The starting design is a 123-residue nanobody modelled against a largely helical patch of urease from Sphingomonadales.

Target sequence: MILTALLLMQASAQAAQPQVDCENAMTQMDMNICAGREYQAADRELNAVWKKASQRAKSVDKDVGDGTQHRELLAAQRAWLTFRDAQCSFEANQYRGGSIMPLIRSTCLTALTEARTKQLREYLEFPG

Starting design: ELQLVESGGGLVQAGGSLTVSCAASGFTLSDYFVGWSRQAPGKERELVAMINSDDRIDYADTVEGRFTISRDNAKNTLYLQMNSLKPEDTAMYYCVALKLYKTEDIHGKEQYWGQGTQVTVSG

Computed backbone of the complex, before any changes:
């Protein structure tokens, strides 16, 4: 629930961004915008895979008659989200005062989000 | 071995000038975002100047007009010319080189910091 709401709010912010050609991003501002778009795309993919993983965990719990798998998966996802945001703030803050900070933050968010999506796909690919 | 080595720090009187330099070995600085950060005792590290990939230069407000960052690609060396120095500029100055990359499935960064060179400005 909380993860989905955060992802939707970030997608709405992307719709207000200025027109930028990301294949030819040359200014720091354009690079920041384009890295933000890369993160938003990674976040949308995470949400899609999360929906499938959550639904599978609920189906397993229904078959067993005990709701533990979904609860544990959700707890892991919430802990991961907290880690992602804290780590990327830490990395960005090494460039405190610079216009490059958003680029560092978005690149970090993308990398961690893609790694988490891979973990969730592995969950979906193995019988459980 | 990939290294950034700063030099040129020292003691200077307020109003004076100093140039610090950062020599890179094992990689080509022109392929990287390059810049200078500083850390004064008891304060957080802050970025002072940075050259991005399109050669645009960002300066912190506290140094704009007084400091000049430049890069000599033939020498693979980054410079910071500091003029009109103030006691508030006293800090350890670090150079940084940063490269961001994307493969098909992975985003990441390479980040190198030097050991720092001390600049002390006496009133």
């Amino acid at each position: 629930m909380i993860l989905t709401a955060l992802l939707l709010m970030q997608a709405s912010a992307q719709a207000a961004q200025p027109q930028v050609d990301c294949e030819n991003a040359m200014t720091q501002m354009d690079m920041n915008i384009c890295a933000g778009r890369e993160y938003q795309a990674a976040d949308r993919e995470l949400n899609a895979v999360w929906k499938k993983a959550s639904q599978r965990a609920k189906s397993v719990d229904k078959d067993v008659g005990d709701g533990t798998q979904h609860r544990e998966l959700l707890a892991a996802q919430r802990a991961w989200l907290t880690f992602r945001d804290a780590q990327c703030s830490f990395e960005a803050n090494q460039y405190r005062g610079g216009s490059i900070m958003p680029l560092i933050r978005s690149t970090c968010l993308t990398a961690l989000t893609e790694a988490r999506t891979k973990q969730l796909r592995e969950y979906l690919e193995f019988p459980g | 071995e990939l290294q950034l080595v700063e030099s040129g720090g020292g003691l200077v009187q307020a109003g004076g000038s100093l140039t610090v330099s950062c020599a890179a070995s094992g990689f080509t600085l022109s392929d990287y975002f390059v810049g200078w950060s500083r850390q004064a005792p008891g304060k957080e590290r802050e970025l002072v100047a940075m050259i991005n990939s399109d050669d645009r230069i960002d300066y912190a407000d506290t140094v704009e007009g007084r400091f000049t960052i430049s890069r000599d690609n033939a020498k693979n060396t980054l410079y910071l010319q500091m003029n009109s120095l103030k006691p508030e500029d006293t800090a350890m100055y670090y150079c940084v080189a940063l490269k961001l990359y994307k493969t098909e499935d992975i985003h990441g960064k390479e980040q190198y910091w030097g050991q720092g060179t001390q600049v002390t400005v006496s009133g």

Numbering is sequential along each chain and follows no antibody scheme. CDR3 lies across the target's helices, meeting Tyr95, Leu103, Ile104 and the acidic Glu38, Glu91 and Glu114. CDR1 and CDR2 cover target Met26, Met31 and Ile100, while the framework reaches target Tyr95 and the loop after it. All structures and binding outcomes here are computer predictions, not measurements.

The first design is D105T+I106G, at two CDR3 residues that only graze target Glu114. According to the prediction, it binds far better than the start, and it becomes the running best. Thr105 has no lasting contact and Gly106 stays marginal, but binder His107 gains packing and a backbone hydrogen bond with Glu114. The pair may let the loop settle closer.

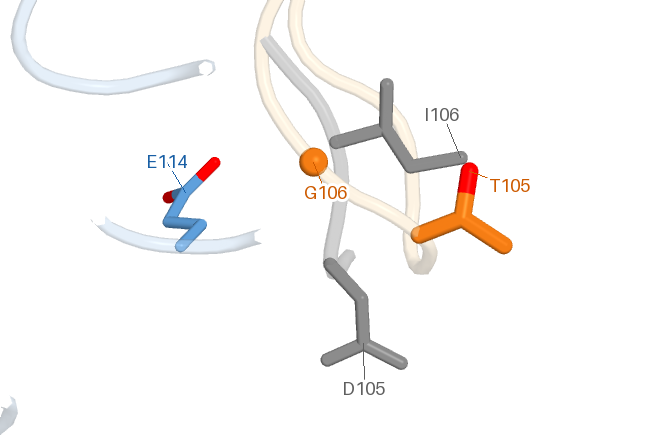
D105T+I106G near target Glu114, with old side chains gray, new ones orange and target residues blue. Only one of the repeated predictions is pictured each time, with dashes for its possible hydrogen bonds; the discussion ignores those that don't recur across predictions.

G108E+Q111F replaces a CDR3 glycine bordering target Thr107 and a glutamine hydrogen-bonded to target Gln94 and Tyr95. The predicted consequence for complex formation is a large loss. No reliable pose emerges, so crowding and lost hydrogen bonds are only possible causes.

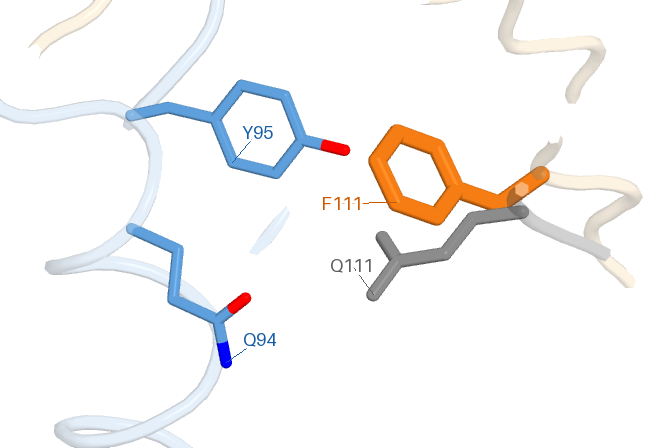
Q111F beside target Gln94 and Tyr95.

L100N changes a CDR3 leucine resting on target Leu103. Its computed effect is to weaken binding greatly. The binder cannot be placed with confidence; a polar amide probably suits this hydrophobic surface poorly.

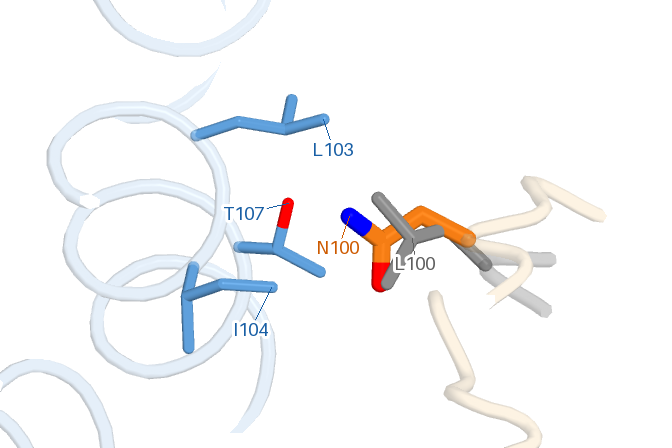
L100N with target Leu103, Ile104 and Thr107.

S53T+L98V alters a CDR2 serine brushing target Met31 and a CDR3 leucine against target Tyr95 and Ile104. The pair seems to enhance predicted affinity and is carried forward. Thr53 remains peripheral and Val98 touches only Tyr95. Binder Leu47 leaves Tyr95, but binder Leu100 and Lys109 gain target Thr107 and Ile104, respectively, perhaps because the smaller valine lets CDR3 approach.

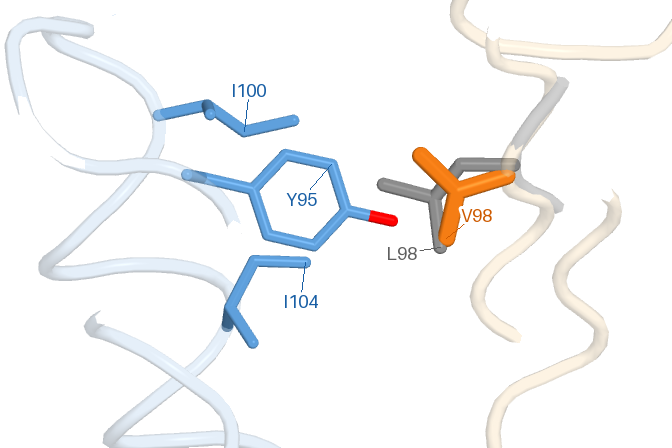
L98V with target Tyr95, Ile100 and Ile104.

F33V+V98L shrinks the CDR1 ring spanning target Met31, Ile100 and Leu103, and reverts the valine on target Tyr95. The variant is predicted to bind worse than the running best. Leu98 regains target Ile104, but Val33 hardly reaches Ile100 and CDR2 releases target Met26, suggesting that the ring helps position the neighbouring loop.

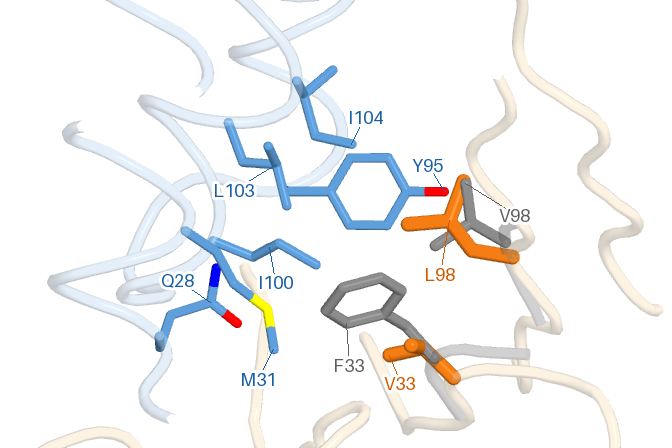
F33V+V98L with target Met31, Tyr95, Ile100, Leu103 and Ile104.

D54E lengthens a CDR2 side chain lying against target Met26. For complex formation the modelled result is a gain, making this the running best. Glu54 keeps Met26 and adds target Met31. The reach of its extra methylene probably helps, although binder Gln111 loses its packing against target Tyr95.

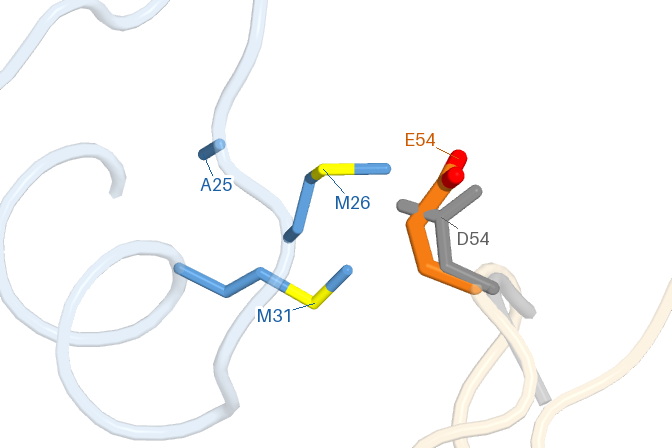
D54E with target Ala25, Met26 and Met31.

N52F+H107S changes two loops. In CDR2, Asn52 hydrogen-bonds to the target's Met26 backbone and touches its Met31; in CDR3, His107 lies on target Thr110, Ala111 and Glu114, hydrogen-bonding to the last. Together the replacements weaken computed binding sharply. Phe52 turns to target Gln28 and Ile100, binder Phe33 loses contacts, and Ser107 holds Glu114 only by the backbone bond. Either replacement could contribute.

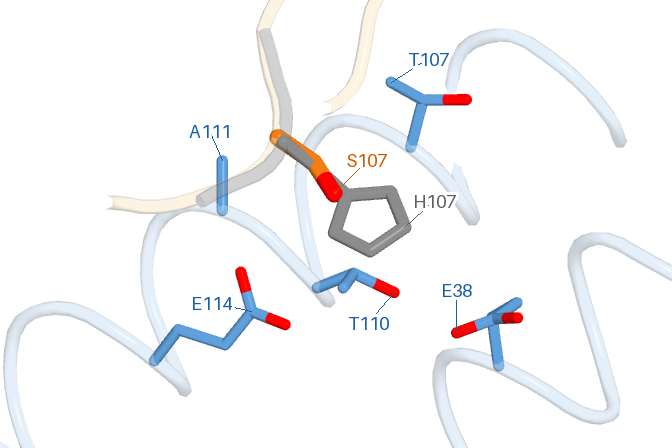
H107S with target Thr110, Ala111 and Glu114.

Q111Y exchanges just the glutamine that hydrogen-bonds to target Gln94 and Tyr95. It appears to diminish predicted affinity severely. As with the design carrying Phe111, no dependable pose is found, which suggests that a bulky ring cannot stand in for the slender amide.

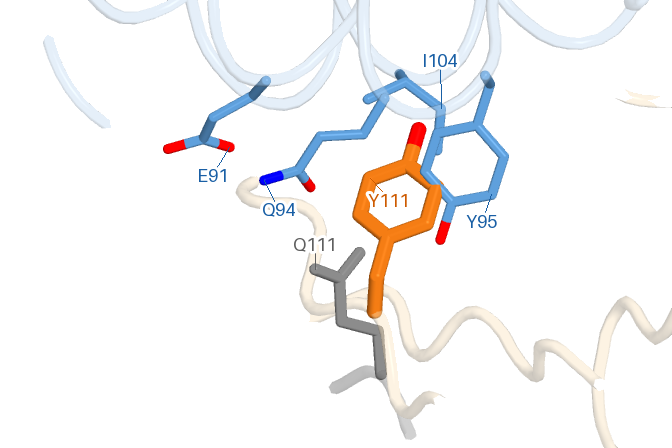
Q111Y laid onto the earlier pose, with target Glu91, Gln94 and Tyr95.

F33Y+H107A adds a hydroxyl to the ring on target Met31, Ile100 and Leu103, and trims the histidine bonded to target Glu114. The prediction has it binding far worse than the running best. Tyr33 keeps the ring's contacts, whereas Ala107 loses Glu114. That loss is the likelier cause, even though binder Lys102 now forms a salt bridge to the glutamate.

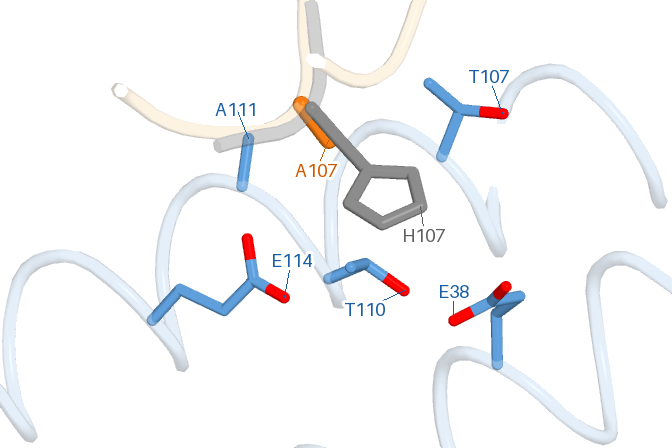
H107A with target Thr110, Ala111 and Glu114.

V98Y+L100S replaces the valine on target Tyr95 and the leucine now touching target Leu103, Ile104 and Thr107. The expected consequence for complex formation is a heavy loss. The pose is uncertain, but tyrosine may be too large for its space and serine too small and polar.

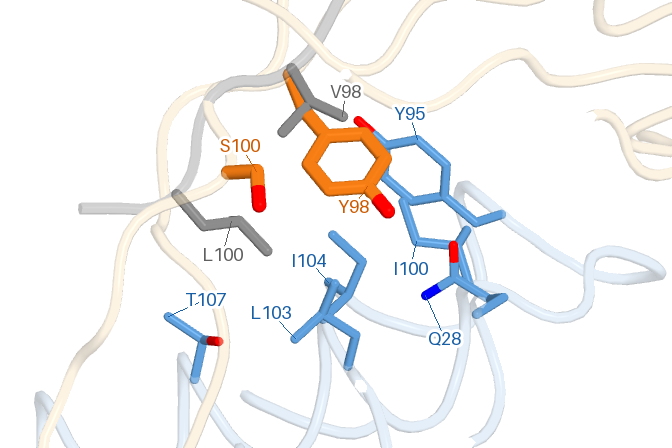
V98Y+L100S laid onto the earlier pose, with target Tyr95, Leu103, Ile104 and Thr107.

T53K+L100I changes the threonine skimming target Met31 and the leucine on target Leu103, Ile104 and Thr107. What this does to modelled binding is weaken it. Lys53 settles against Met31, but the new isoleucine misses Ile104, possibly because branching nearer the backbone fits the helix less well.

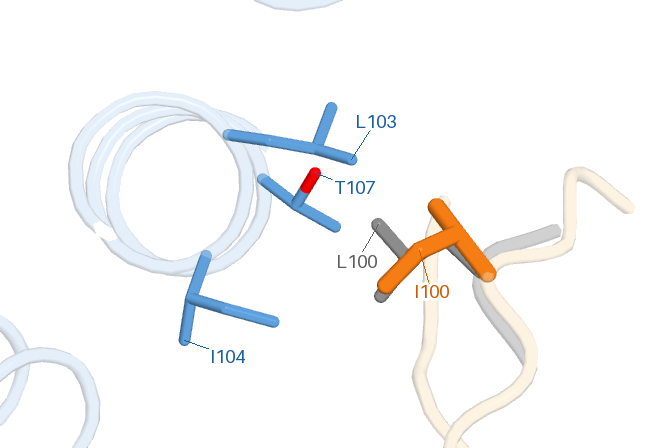
L100I with target Leu103, Ile104 and Thr107.

V98M+L100I combines the same leucine replacement with a change to the valine on target Tyr95. Predicted affinity seems to fall steeply. Met98 reaches target Tyr95, Ile100 and Ile104, yet the new isoleucine again misses Ile104, and binder His107 loosens its hold on target Glu114. Extra bulk at position 98 may displace the rest of CDR3.

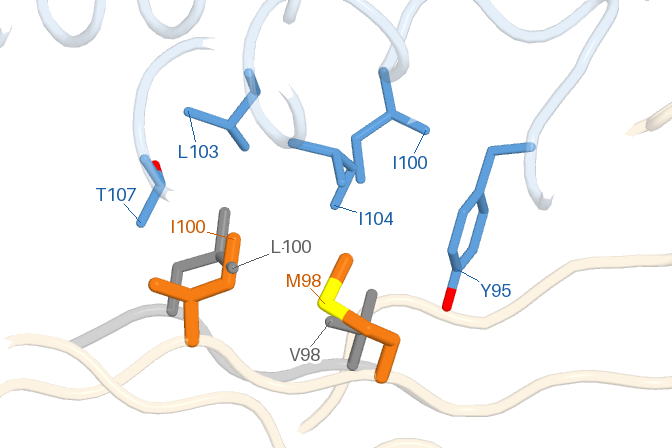
V98M+L100I with target Tyr95, Ile100, Leu103 and Ile104.

F33N+K109N removes the ring on target Met31, Ile100 and Leu103, plus a CDR3 lysine that pairs with target Glu91 and leans on target Ile104. By the prediction, it binds far worse than the running best. Asn33 scarcely meets Ile100, and Asn109 hydrogen-bonds to target Thr107 instead. That bond probably cannot repay the lost salt bridge and hydrophobic contact.

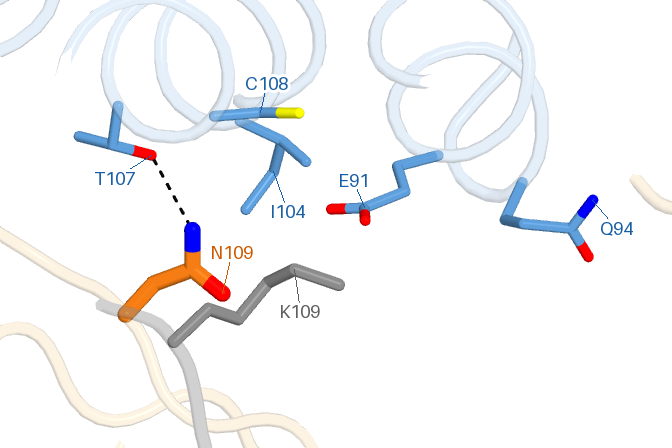
K109N with target Glu91, Ile104 and Thr107.

F33V+V98W shrinks that same CDR1 ring and enlarges the valine on target Tyr95. The computed outcome for the complex is a large loss. No trustworthy pose results; a gap at one position and crowding at the other are plausible reasons.

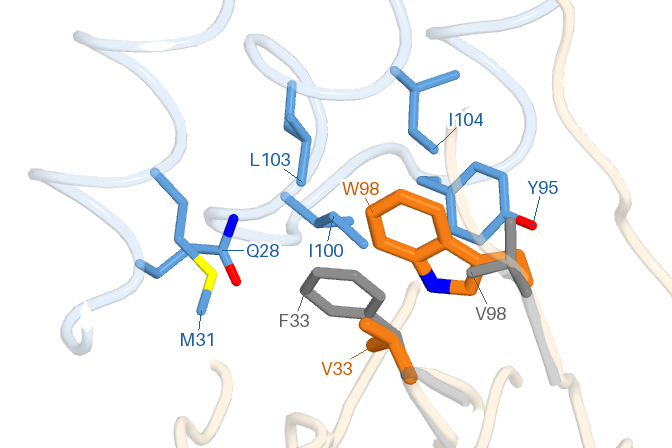
F33V+V98W laid onto the earlier pose, with target Met31, Tyr95, Ile100 and Leu103.

N52S shortens the asparagine that bonds to the target's Met26 backbone and touches its Met31. The effect on predicted binding is to weaken it. Ser52 makes no stable target contact, presumably because its hydroxyl falls short of where the amide reaches.

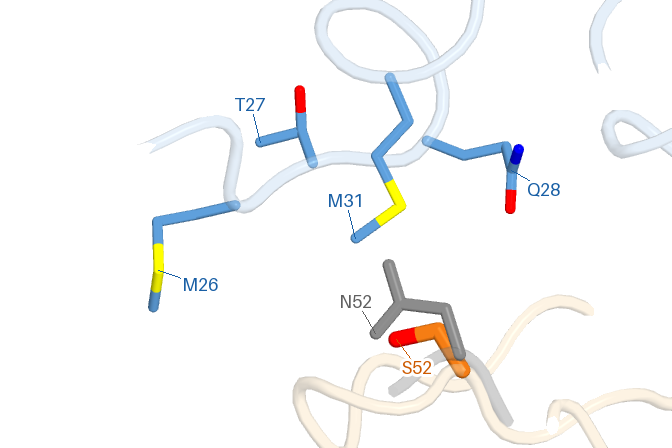
N52S with target Met26, Gln28 and Met31.

N52F alone puts a ring in place of that asparagine beside target Met26 and Met31. It seems to diminish modelled affinity. Phe52 moves to target Gln28 and Ile100 without the hydrogen bond, and apparently disturbs binder Phe33 and Glu54, which both lose contacts. The drop is smaller than for N52F+H107S, implying that H107S adds a cost there.

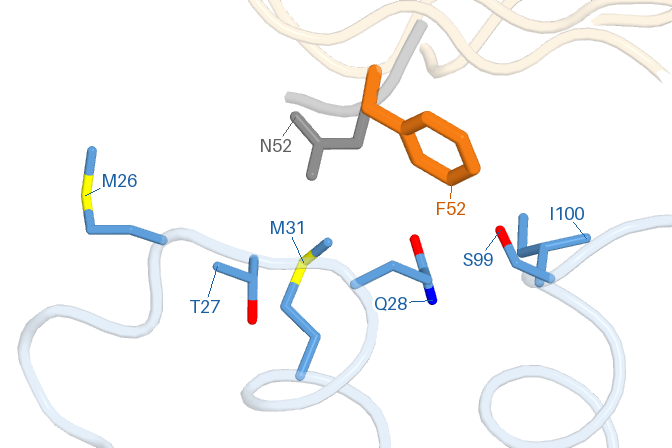
N52F with target Met26, Gln28, Met31 and Ile100.

F33V+N52Y replaces both the ring and the asparagine that meet at target Met31. The variant is expected to bind far worse than the running best. Tyr52 hydrogen-bonds to target Ser99 and touches target Gln28 and Ile100, but Val33 retains only Ile100, and binder Met50 loses its packing. The new bonds seem a poor trade for the hydrophobic contacts.

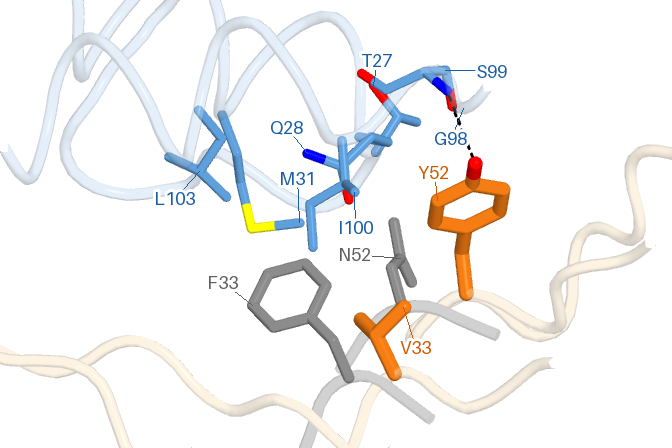
F33V+N52Y with target Gln28, Met31, Ser99 and Ile100.

F33P+N52M varies the same two neighbours of target Met31. The predicted consequence for complex formation is a large loss. The pose shifts: Pro33 keeps only target Ile100, Met52 meets target Gln28 and Ile100, and binder Glu54 leaves target Met26 and Met31. The original pair probably holds this side of the interface in register.

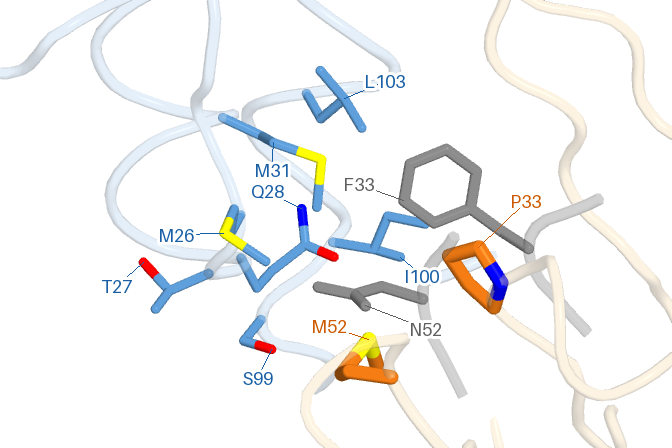
F33P+N52M with target Met26, Gln28, Met31 and Ile100.

The best design overall carries S53T+D54E+L98V+D105T+I106G. It has a confidently modelled interface and is predicted to bind far better than the start.

Final design: ELQLVESGGGLVQAGGSLTVSCAASGFTLSDYFVGWSRQAPGKERELVAMINTEDRIDYADTVEGRFTISRDNAKNTLYLQMNSLKPEDTAMYYCVAVKLYKTETGHGKEQYWGQGTQVTVSG

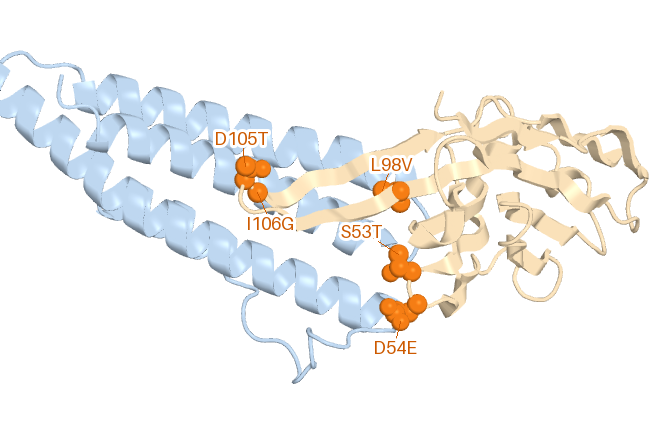
The final complex, with the target pale blue, the binder pale orange and side chains that differ from the start as orange spheres.

The predictions favor a binder that covers the target's hydrophobic patch with closely fitted side chains: an aromatic ring at binder position 33, a compact valine at 98 and leucine at 100. Around this core they favor specific polar partners: binder Asn52 for the target's Met26 backbone, His107 for its Glu114, Lys109 for its Glu91, and Gln111 for its Gln94 and Tyr95. Glutamate at binder position 54 reaches both target Met26 and Met31, and threonine and glycine at 105 and 106 appear to help seat His107. The evidence for positions 33, 98, 105, 106 and 109 comes only from combined replacements.

The predictions disfavor small residues at binder positions 33 and 107, bulk at 98, polar or beta-branched residues at 100, rings at 111, and either serine or a large side chain at 52. New contacts tend not to pay when they cost neighbouring residues theirs.